# Mutations in a minibinder against a SnoaL-like polyketide cyclase

The binder covered a largely hydrophobic stretch of β-sheet, with adjoining loops and a helix, on a SnoaL-like polyketide cyclase from an unclassified Mycobacterium. All structures and outcomes were computational predictions, not laboratory measurements.

Target sequence: MVSQVVLVVLDEYYAVMNRHDIGGIADVVTDDVIVHDDLFVDHIIRGSGEFRAAFEDLWKAVPDLRFTEMHDPFLADGAPRCAVHGRMTGTLVSEFSTFGWTRVGGSVDVEYMAVYEVAVDRISYIRLCLNPTIAAAQVGDPELKTRQINAA

Starting binder: MKINDKKAQLLEIFREMIRKNIKANMKLFSKNGKELNPPQLEIFIEELKKQVEEYLELFREFAGDDGDEDVEEIIIEILLEL

Here is the predicted structure of the unmutated complex.
């Protein structure tokens, strides 16, 4: 029962996120969801409102953003928790300075690991880790730090 | 598949992602055909430590284990493979 609920919720979450369904986010994450994500360096997303706003902006910059599971999820014993080894892909159509992604026209294609916890019927916690150097080489601007310093 | 086999599989995925990240960093730093000087090497190693610690923290959150893998030992082992 716990494992079956986690898999159902995870499938609905990935479907919402891969459809870029802004209105569906509240159906798959809790109001008080906590997200700890490598791409948001020094930042934790707190609450479904902030989560929705962040992805609304990200989906504008990467309108074909997609998350694909590379394996069946790894289920935790006796806990409503799983781990996913996944692949994140997309094409940058406008700069997204939050991540330092400035190579418009570039393609992001990176592996990630994520942990999801489920509270009742929605995701309440996400931790996502990816290969940030690979992402930066793909869509980052190698001159970004120099421009930031010079623009001061 | 046993519980220990799942943990071992997941840990191997983490190690492989770390290997890919180290290789990407080495390519970036060597692209100009220059050897790393001591300050550059220190920055490179510190960035790798941060990344390895993030992966180990994710593993600890999933597995519930204390996770007593040594960050420096993991980096050294992978660098010796290269």
């Amino acid at each position: 029962m716990v494992s079956q609920v986690v898999l159902v919720v995870l499938d609905e979450y990935y479907a919402v996120m891969n459809r870029h369904d802004i209105g569906g986010i509240a159906d798959v994450v809790t109001d008080d969801v906590i997200v700890h994500d490598d791409l948001f360096v020094d930042h934790i997303i707190r609450g479904s409102g902030e989560f929705r706003a962040a992805f609304e902006d990200l989906w504008k910059a990467v309108p074909d953003l997609r998350f694909t599971e590379m394996h069946d999820p790894f289920l935790a014993d006796g806990a409503p928790r799983c781990a996913v080894h996944g692949r994140m892909t997309g094409t940058l159509v406008s700069e997204f300075s939050t991540f330092g992604w400035t190579r418009v026209g570039g393609s992001v294609d990176v592996e990630y690991m994520a942990v999801y916890e489920v509270a009742v019927d929605r995701i309440s916690y996400i931790r996502l880790c990816l290969n940030p150097t690979i992402a930066a080489a793909q869509v980052g601007d190698p001159e970004l730090k120099t421009r930031q310093i010079n623009a001061a | 598949m046993k519980i220990n086999d799942k943990k071992a599989q997941l840990l191997e995925i983490f190690r492989e992602m770390i290997r890919k990240n180290i290789k990407a960093n080495m390519k970036l730093f060597s692209k100009n055909g220059k050897e790393l000087n001591p300050p550059q090497l220190e920055i490179f190693i510190e960035e790798l430590k941060k990344q390895v610690e993030e992966y180990l923290e994710l593993f600890r959150e999933f597995a519930g284990d204390d996770g007593d893998e040594d960050v420096e030992e993991i980096i050294i082992e992978i660098l010796l493979e290269l």

Each trial mutated the binder and was compared with the current lead, initially the starting design.

## Trial 1: I13K and N25V

With I13K and N25V, the binder was predicted to grip the target less well. In helix 1, I13 had packed on target F74, H85 and M113; lysine shifted to H71 and F74. Valine could not keep the hydrogen bond from N25 to target T133.

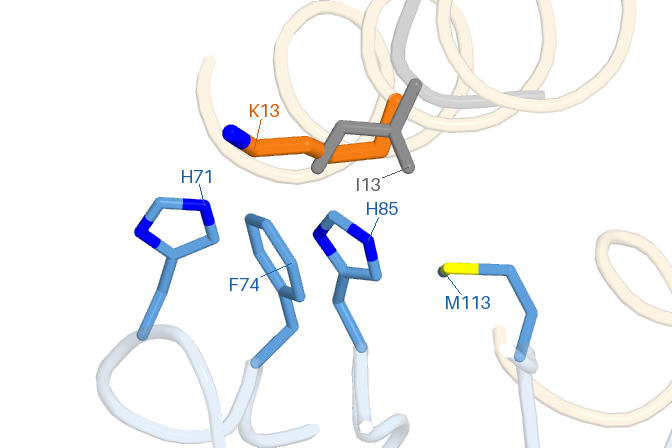
I13K near target H71, F74, H85 and M113, with the old side chain gray, the new one orange and target residues blue. Only one of the repeated predictions is pictured each time, with dashes for its possible hydrogen bonds; the text goes by what most predictions agree on, which may be fewer bonds.

## Trial 2: Q51E and F62N

Predicted affinity for the Q51E/F62N variant went down. In helix 2, F62 had lain against target F74, L75, A76, C82 and A83. Asparagine made backbone hydrogen bonds there but covered less of the patch, a plausible cost. Position 51 remained peripheral.

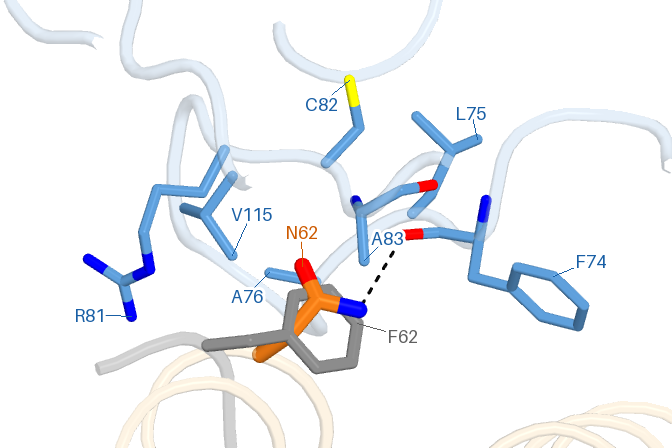
F62N with target F74, A76, C82 and A83.

## Trial 3: M17V, K20E and L58H

After M17V, K20E and L58H, the model showed a loss in affinity. Valine lost the packing on target E111, Y112 and M113, and the charge reversal at 20 broke a salt bridge to target E111. L58 had spanned target M113, A114, V115, R127 and C129; the more polar histidine kept only R127.

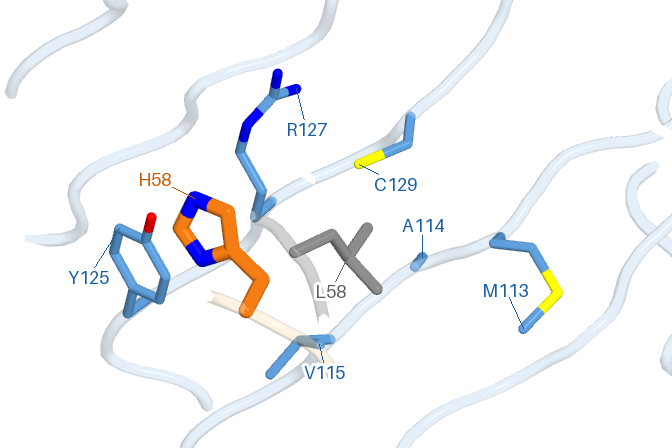
L58H with target M113, V115, R127 and C129.

## Trial 4: Y55F, L58H and F62K

With Y55F, L58H and F62K, the modelled grip was far weaker. No reliable pose emerged. Placing polar or charged groups at two hydrophobic contacts probably mattered more than removing the hydroxyl of Y55, which had packed on target C129.

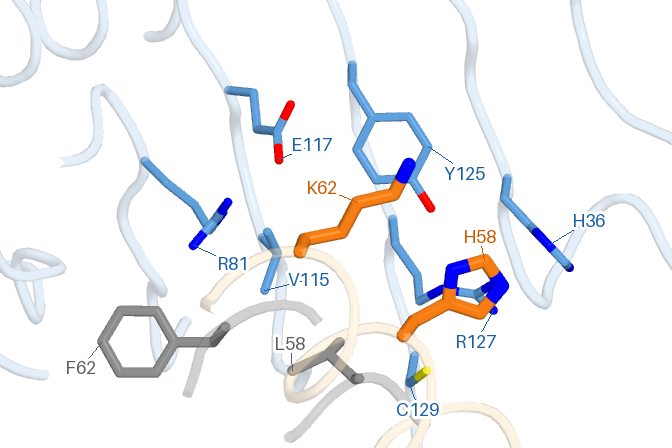
F62K and L58H, laid onto the earlier pose, near target R81, V115 and R127.

## Trial 5: K6E, L10I and E61D

Predicted affinity for K6E/L10I/E61D stayed about the same, and the current lead was retained. E6 gained packing on target F74, while I10 kept target F74 and M113 but lost A83. The shorter D61 gave up the hydrogen bond to target Y125 and salt bridge to R127, with no evident net cost.

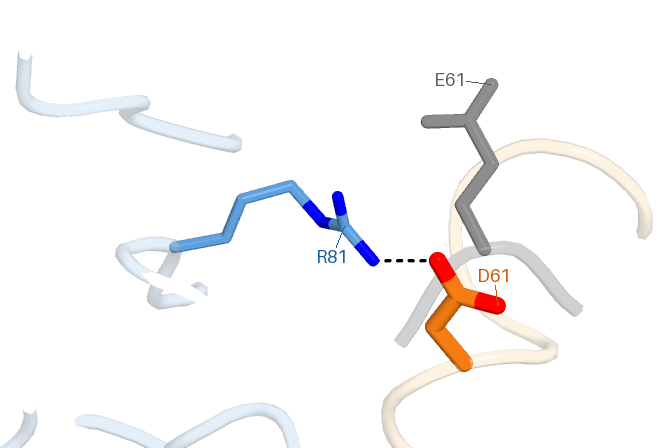
E61D near target R81, with the old binder laid onto the new pose.

## Trial 6: F14K, E61R and F62I

After F14K, E61R and F62I, computed affinity fell sharply. The binder could not be placed with confidence. Likely liabilities included a charge where F14 had packed on target M113, an arginine facing target R127, and the missing ring at 62.

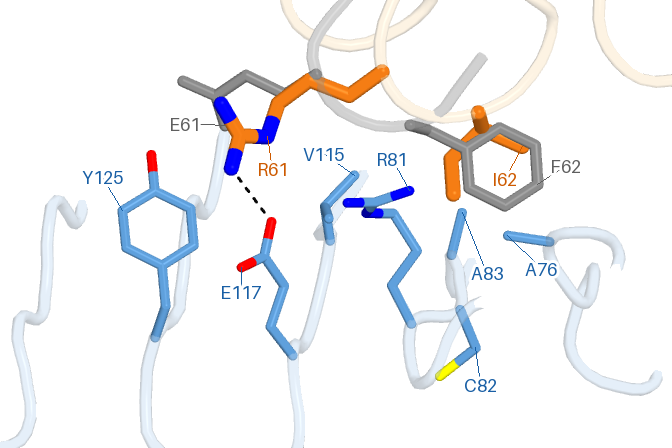
F62I and E61R near target A76, R81, A83 and Y125.

## Trial 7: I13A, N25R and F62H

With I13A, N25R and F62H, the binder was expected to grip far less well. Its pose was unresolved. Alanine offered less hydrophobic surface, arginine replaced the partner of target T133, and histidine was a smaller, more polar ring.

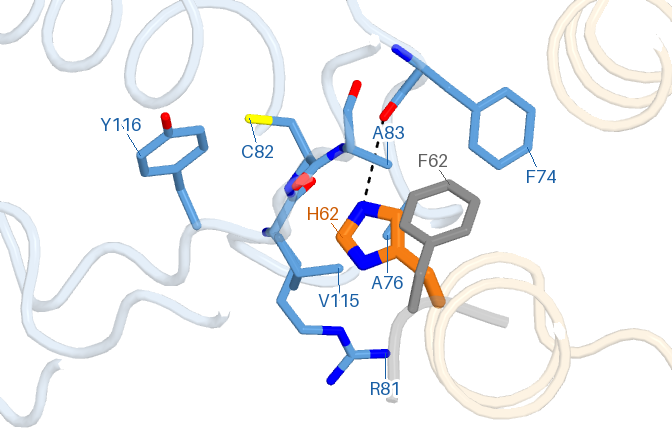
F62H near target F74, A76, C82 and A83.

## Trial 8: M17S, E61D and F62W

Predicted affinity for M17S/E61D/F62W was essentially unchanged, so the current lead stood. Tryptophan preserved the packing of F62 and added a hydrogen bond to the target F74 backbone, suggesting that a large aromatic suited this patch. D61 this time reached target Y125 and R127, while S17 lost contact.

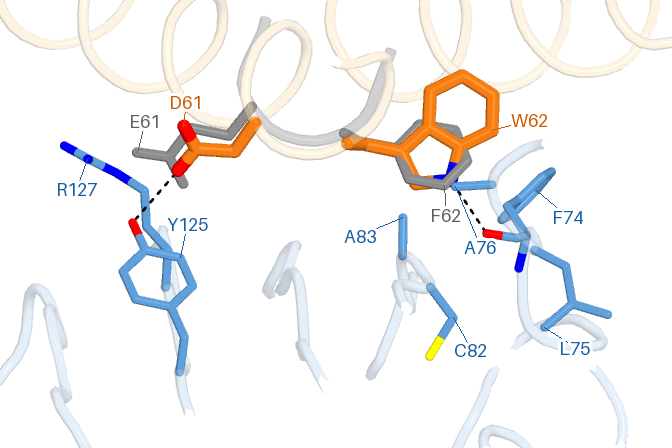
F62W and E61D with target F74, A83, Y125 and R127.

## Trial 9: Q9I, L10V and N21S

After Q9I, L10V and N21S, modelled affinity was on a par with the current lead, which was kept. Both I9 and V10 still packed on target F74, although valine no longer reached A83 or M113. Position 21 exchanged packing on target N131 for a hydrogen bond.

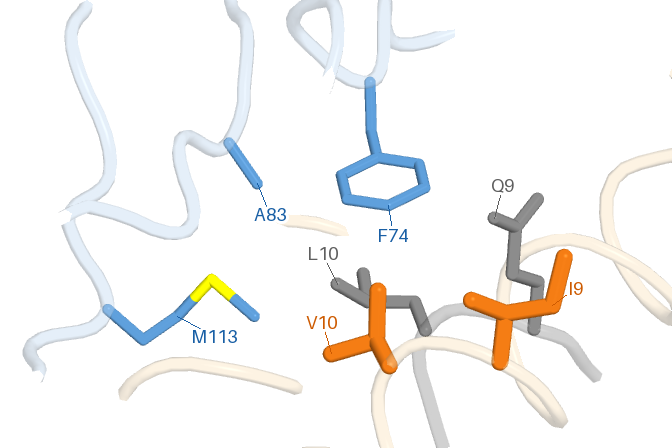
L10V and Q9I with target F74, A83 and M113.

## Trial 10: N21Y and E54N

With N21Y and E54N, the binder was predicted to grip better, and it became the current lead. Tyrosine extended the packing from target N131 to P132 and hydrogen-bonded to K145. E54 had paired with target R127 but sat near the like-charged D38; neutral asparagine hydrogen-bonded to both, presumably relieving repulsion. Either mutation could have driven the gain.

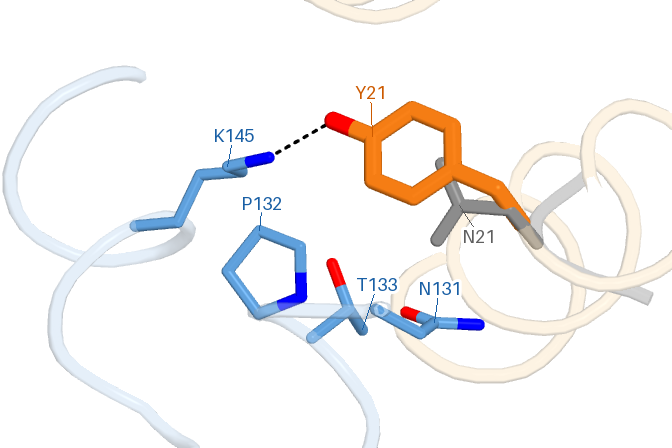
N21Y with target N131, P132 and K145.

## Trial 11: Y21S and Q40E

Predicted affinity for Y21S/Q40E dropped. Serine hydrogen-bonded to target N131 but lost the ring's packing and the bond to K145. In helix 2, E40 still touched target I149 but lost the hydrogen bonds that glutamine had made to N150.

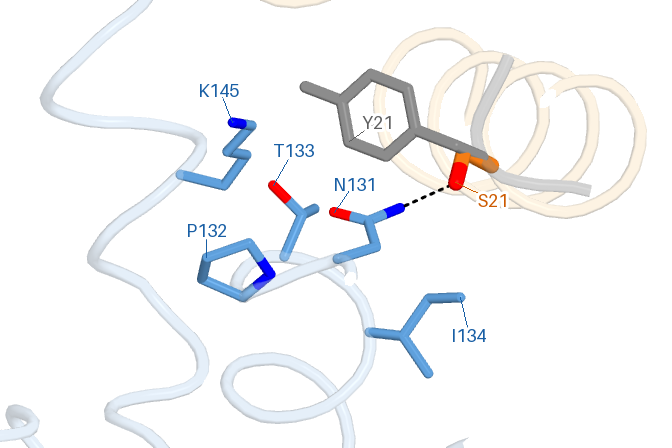
Y21S with target N131, P132 and K145.

## Trial 12: Y21S, Y55F and E61D

After Y21S, Y55F and E61D, computed affinity decreased. Serine again missed target P132 and K145. Without its hydroxyl, residue 55 lost a hydrogen bond to the target L130 backbone and moved from C129 to M113. D61 kept target Y125 and R127, so the missing tyrosines seemed the likelier cause.

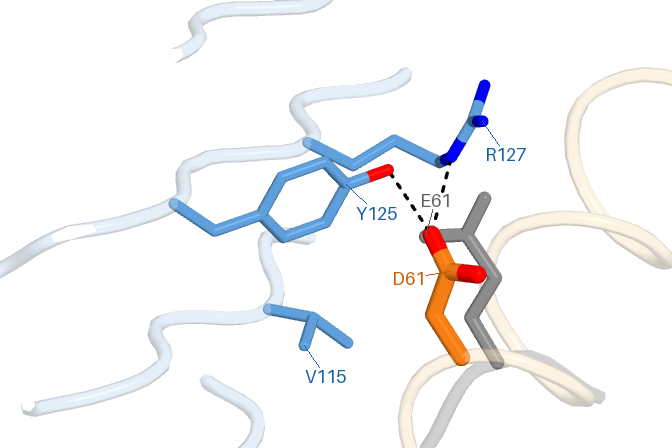
E61D with target V115, Y125 and R127.

## Trial 13: N54M, E57Q and F62N

With N54M, E57Q and F62N, the predicted grip weakened greatly. No dependable pose was found. Methionine lacked the amide that had linked target D38 and R127, glutamine removed a charge paired with R127, and position 62 again lost its ring.

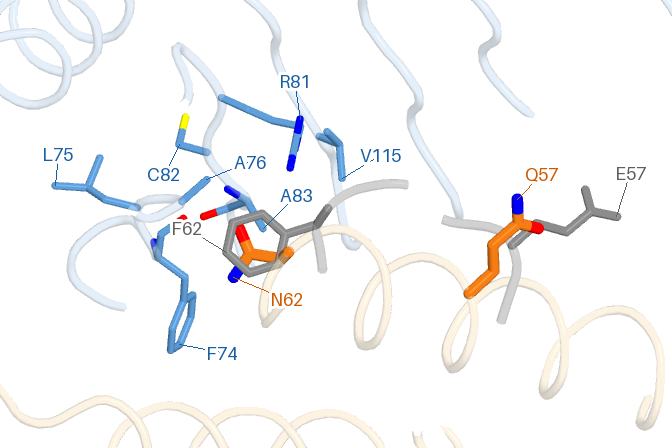
F62N and E57Q, with target F74, A76, C82 and A83.

## Trial 14: N25W, L58Y and E61N

Predicted affinity for N25W/L58Y/E61N went far down. With the pose uncertain, explanations were tentative: bulky rings may have crowded target T133 and the sheet beneath position 58, while N61 had no charge to offer target R127.

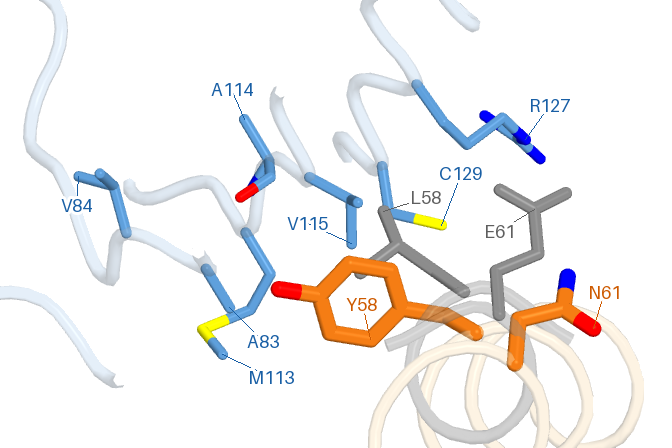
L58Y and E61N near target M113, V115, R127 and C129.

## Trial 15: L36F, Q51M and L58F

After L36F, Q51M and L58F, the model showed a large loss in affinity. Loop residue 36 went from marginal contact to none, and methionine lost the hydrogen bond from Q51 to the target L130 backbone. F58 still packed on the sheet but traded target R127 and L128 for A83. Binder Y21, A24 and N25 also lost contacts, suggesting a shifted fit.

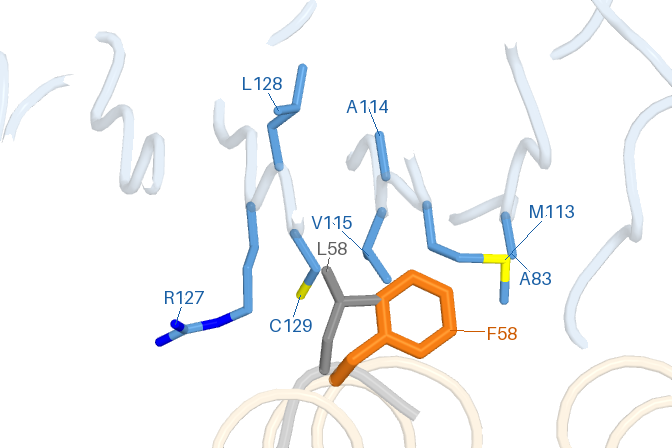
L58F with target A83, M113, R127 and L128.

## Trial 16: Q40E, I43Q and L48M

With Q40E, I43Q and L48M, the binder was expected to grip better, and it replaced the current lead. None of the new helix 2 side chains touched the target consistently, and position 40 lost target I149 and N150. The contacts did not explain the gain.

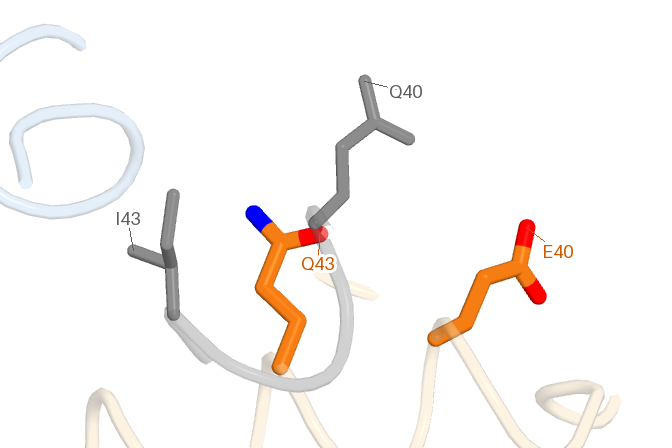
I43Q and Q40E, with the old binder laid onto the new pose and no target residue close enough to draw.

## Trial 17: Q9W, Q51I and E57D

Predicted affinity for Q9W/Q51I/E57D fell steeply. Tryptophan added target H71 to the F74 contact. However, isoleucine lost the hydrogen bonds from Q51 to target D38 and L130, and the shorter D57 only grazed target R127, probably weakening this polar cluster.

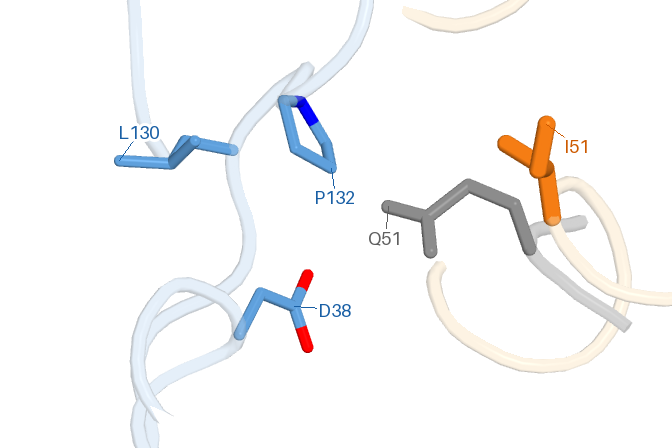
Q51I with target D38, L130 and P132.

## Trial 18: A24L, N25D and E61Q

After A24L, N25D and E61Q, computed affinity was much lower. The bulkier L24 moved from target T133 to I134, and D25 lost the bond to T133. Q61 kept hydrogen bonds to target R81 and Y125 but not the R127 salt bridge. Binder Q51 also lost its hydrogen bonds.

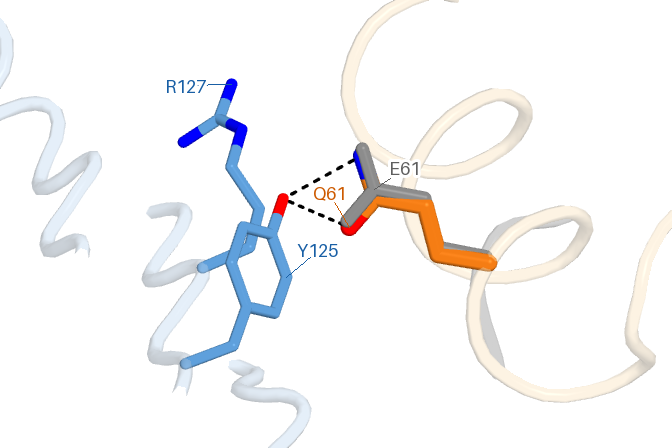
E61Q with target Y125 and R127.

## Trial 19: I3W, L10V and K20R

With I3W, L10V and K20R, the modelled grip improved, and the variant became the current lead. Near the start of helix 1, tryptophan packed on target A76 and D77, where I3 had no longer held contact. V10 kept only target F74, and R20 preserved the salt bridge to target E111. The added aromatic surface was a plausible but unisolated cause.

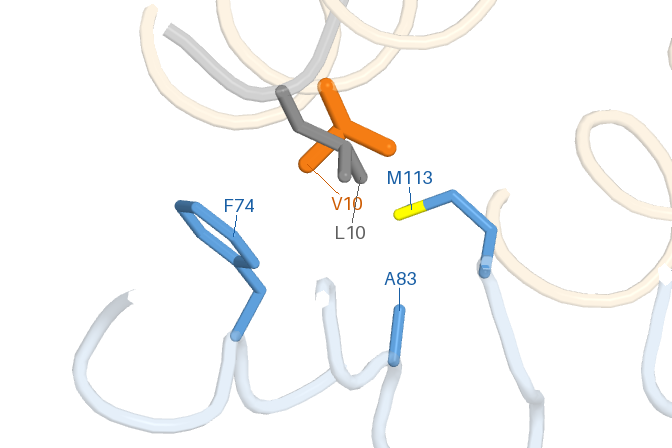
L10V with target F74, A83 and M113.

## The final design

The best design combined the mutations of trials 10, 16 and 19. Its interface was confidently modelled, and its predicted affinity far exceeded that of the start. In this model, binder E40 and Q43 both touched target I149.

Final binder: MKWNDKKAQVLEIFREMIRRYIKANMKLFSKNGKELNPPELEQFIEEMKKQVENYLELFREFAGDDGDEDVEEIIIEILLEL

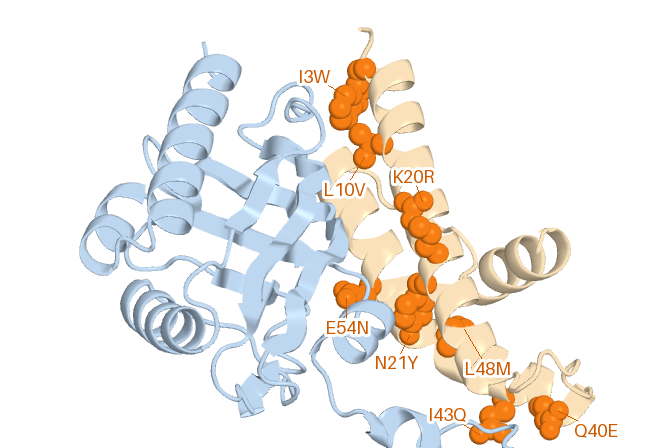
The final complex, with the target pale blue, the binder pale orange and side chains that differ from the start as orange spheres.

## What the target wants from a binder

Because mutations were always combined, single-position preferences remained inferences. The predictions favored a hydrophobic center: phenylalanine or tryptophan at binder position 62 against target F74–A76, C82 and A83, and leucine at 58 over target M113, V115 and C129. Nonpolar binder residues 13 and 14 completed this cover, position 10 tolerated smaller aliphatics, and W3 extended it to the target loop.

Around this center, the predictions favored matched polar groups. Binder Q51 and N54 suited target D38, acids at 57 and 61 suited target R127, and a base at 20 suited target E111. Binder Y21, N25 and Y55 engaged target L130–T133.

Changes to avoid, judging by the predicted losses, were smaller or charged residues at 62, rings at 58, nonpolar residues at 51, and replacement of N25 or either interface tyrosine.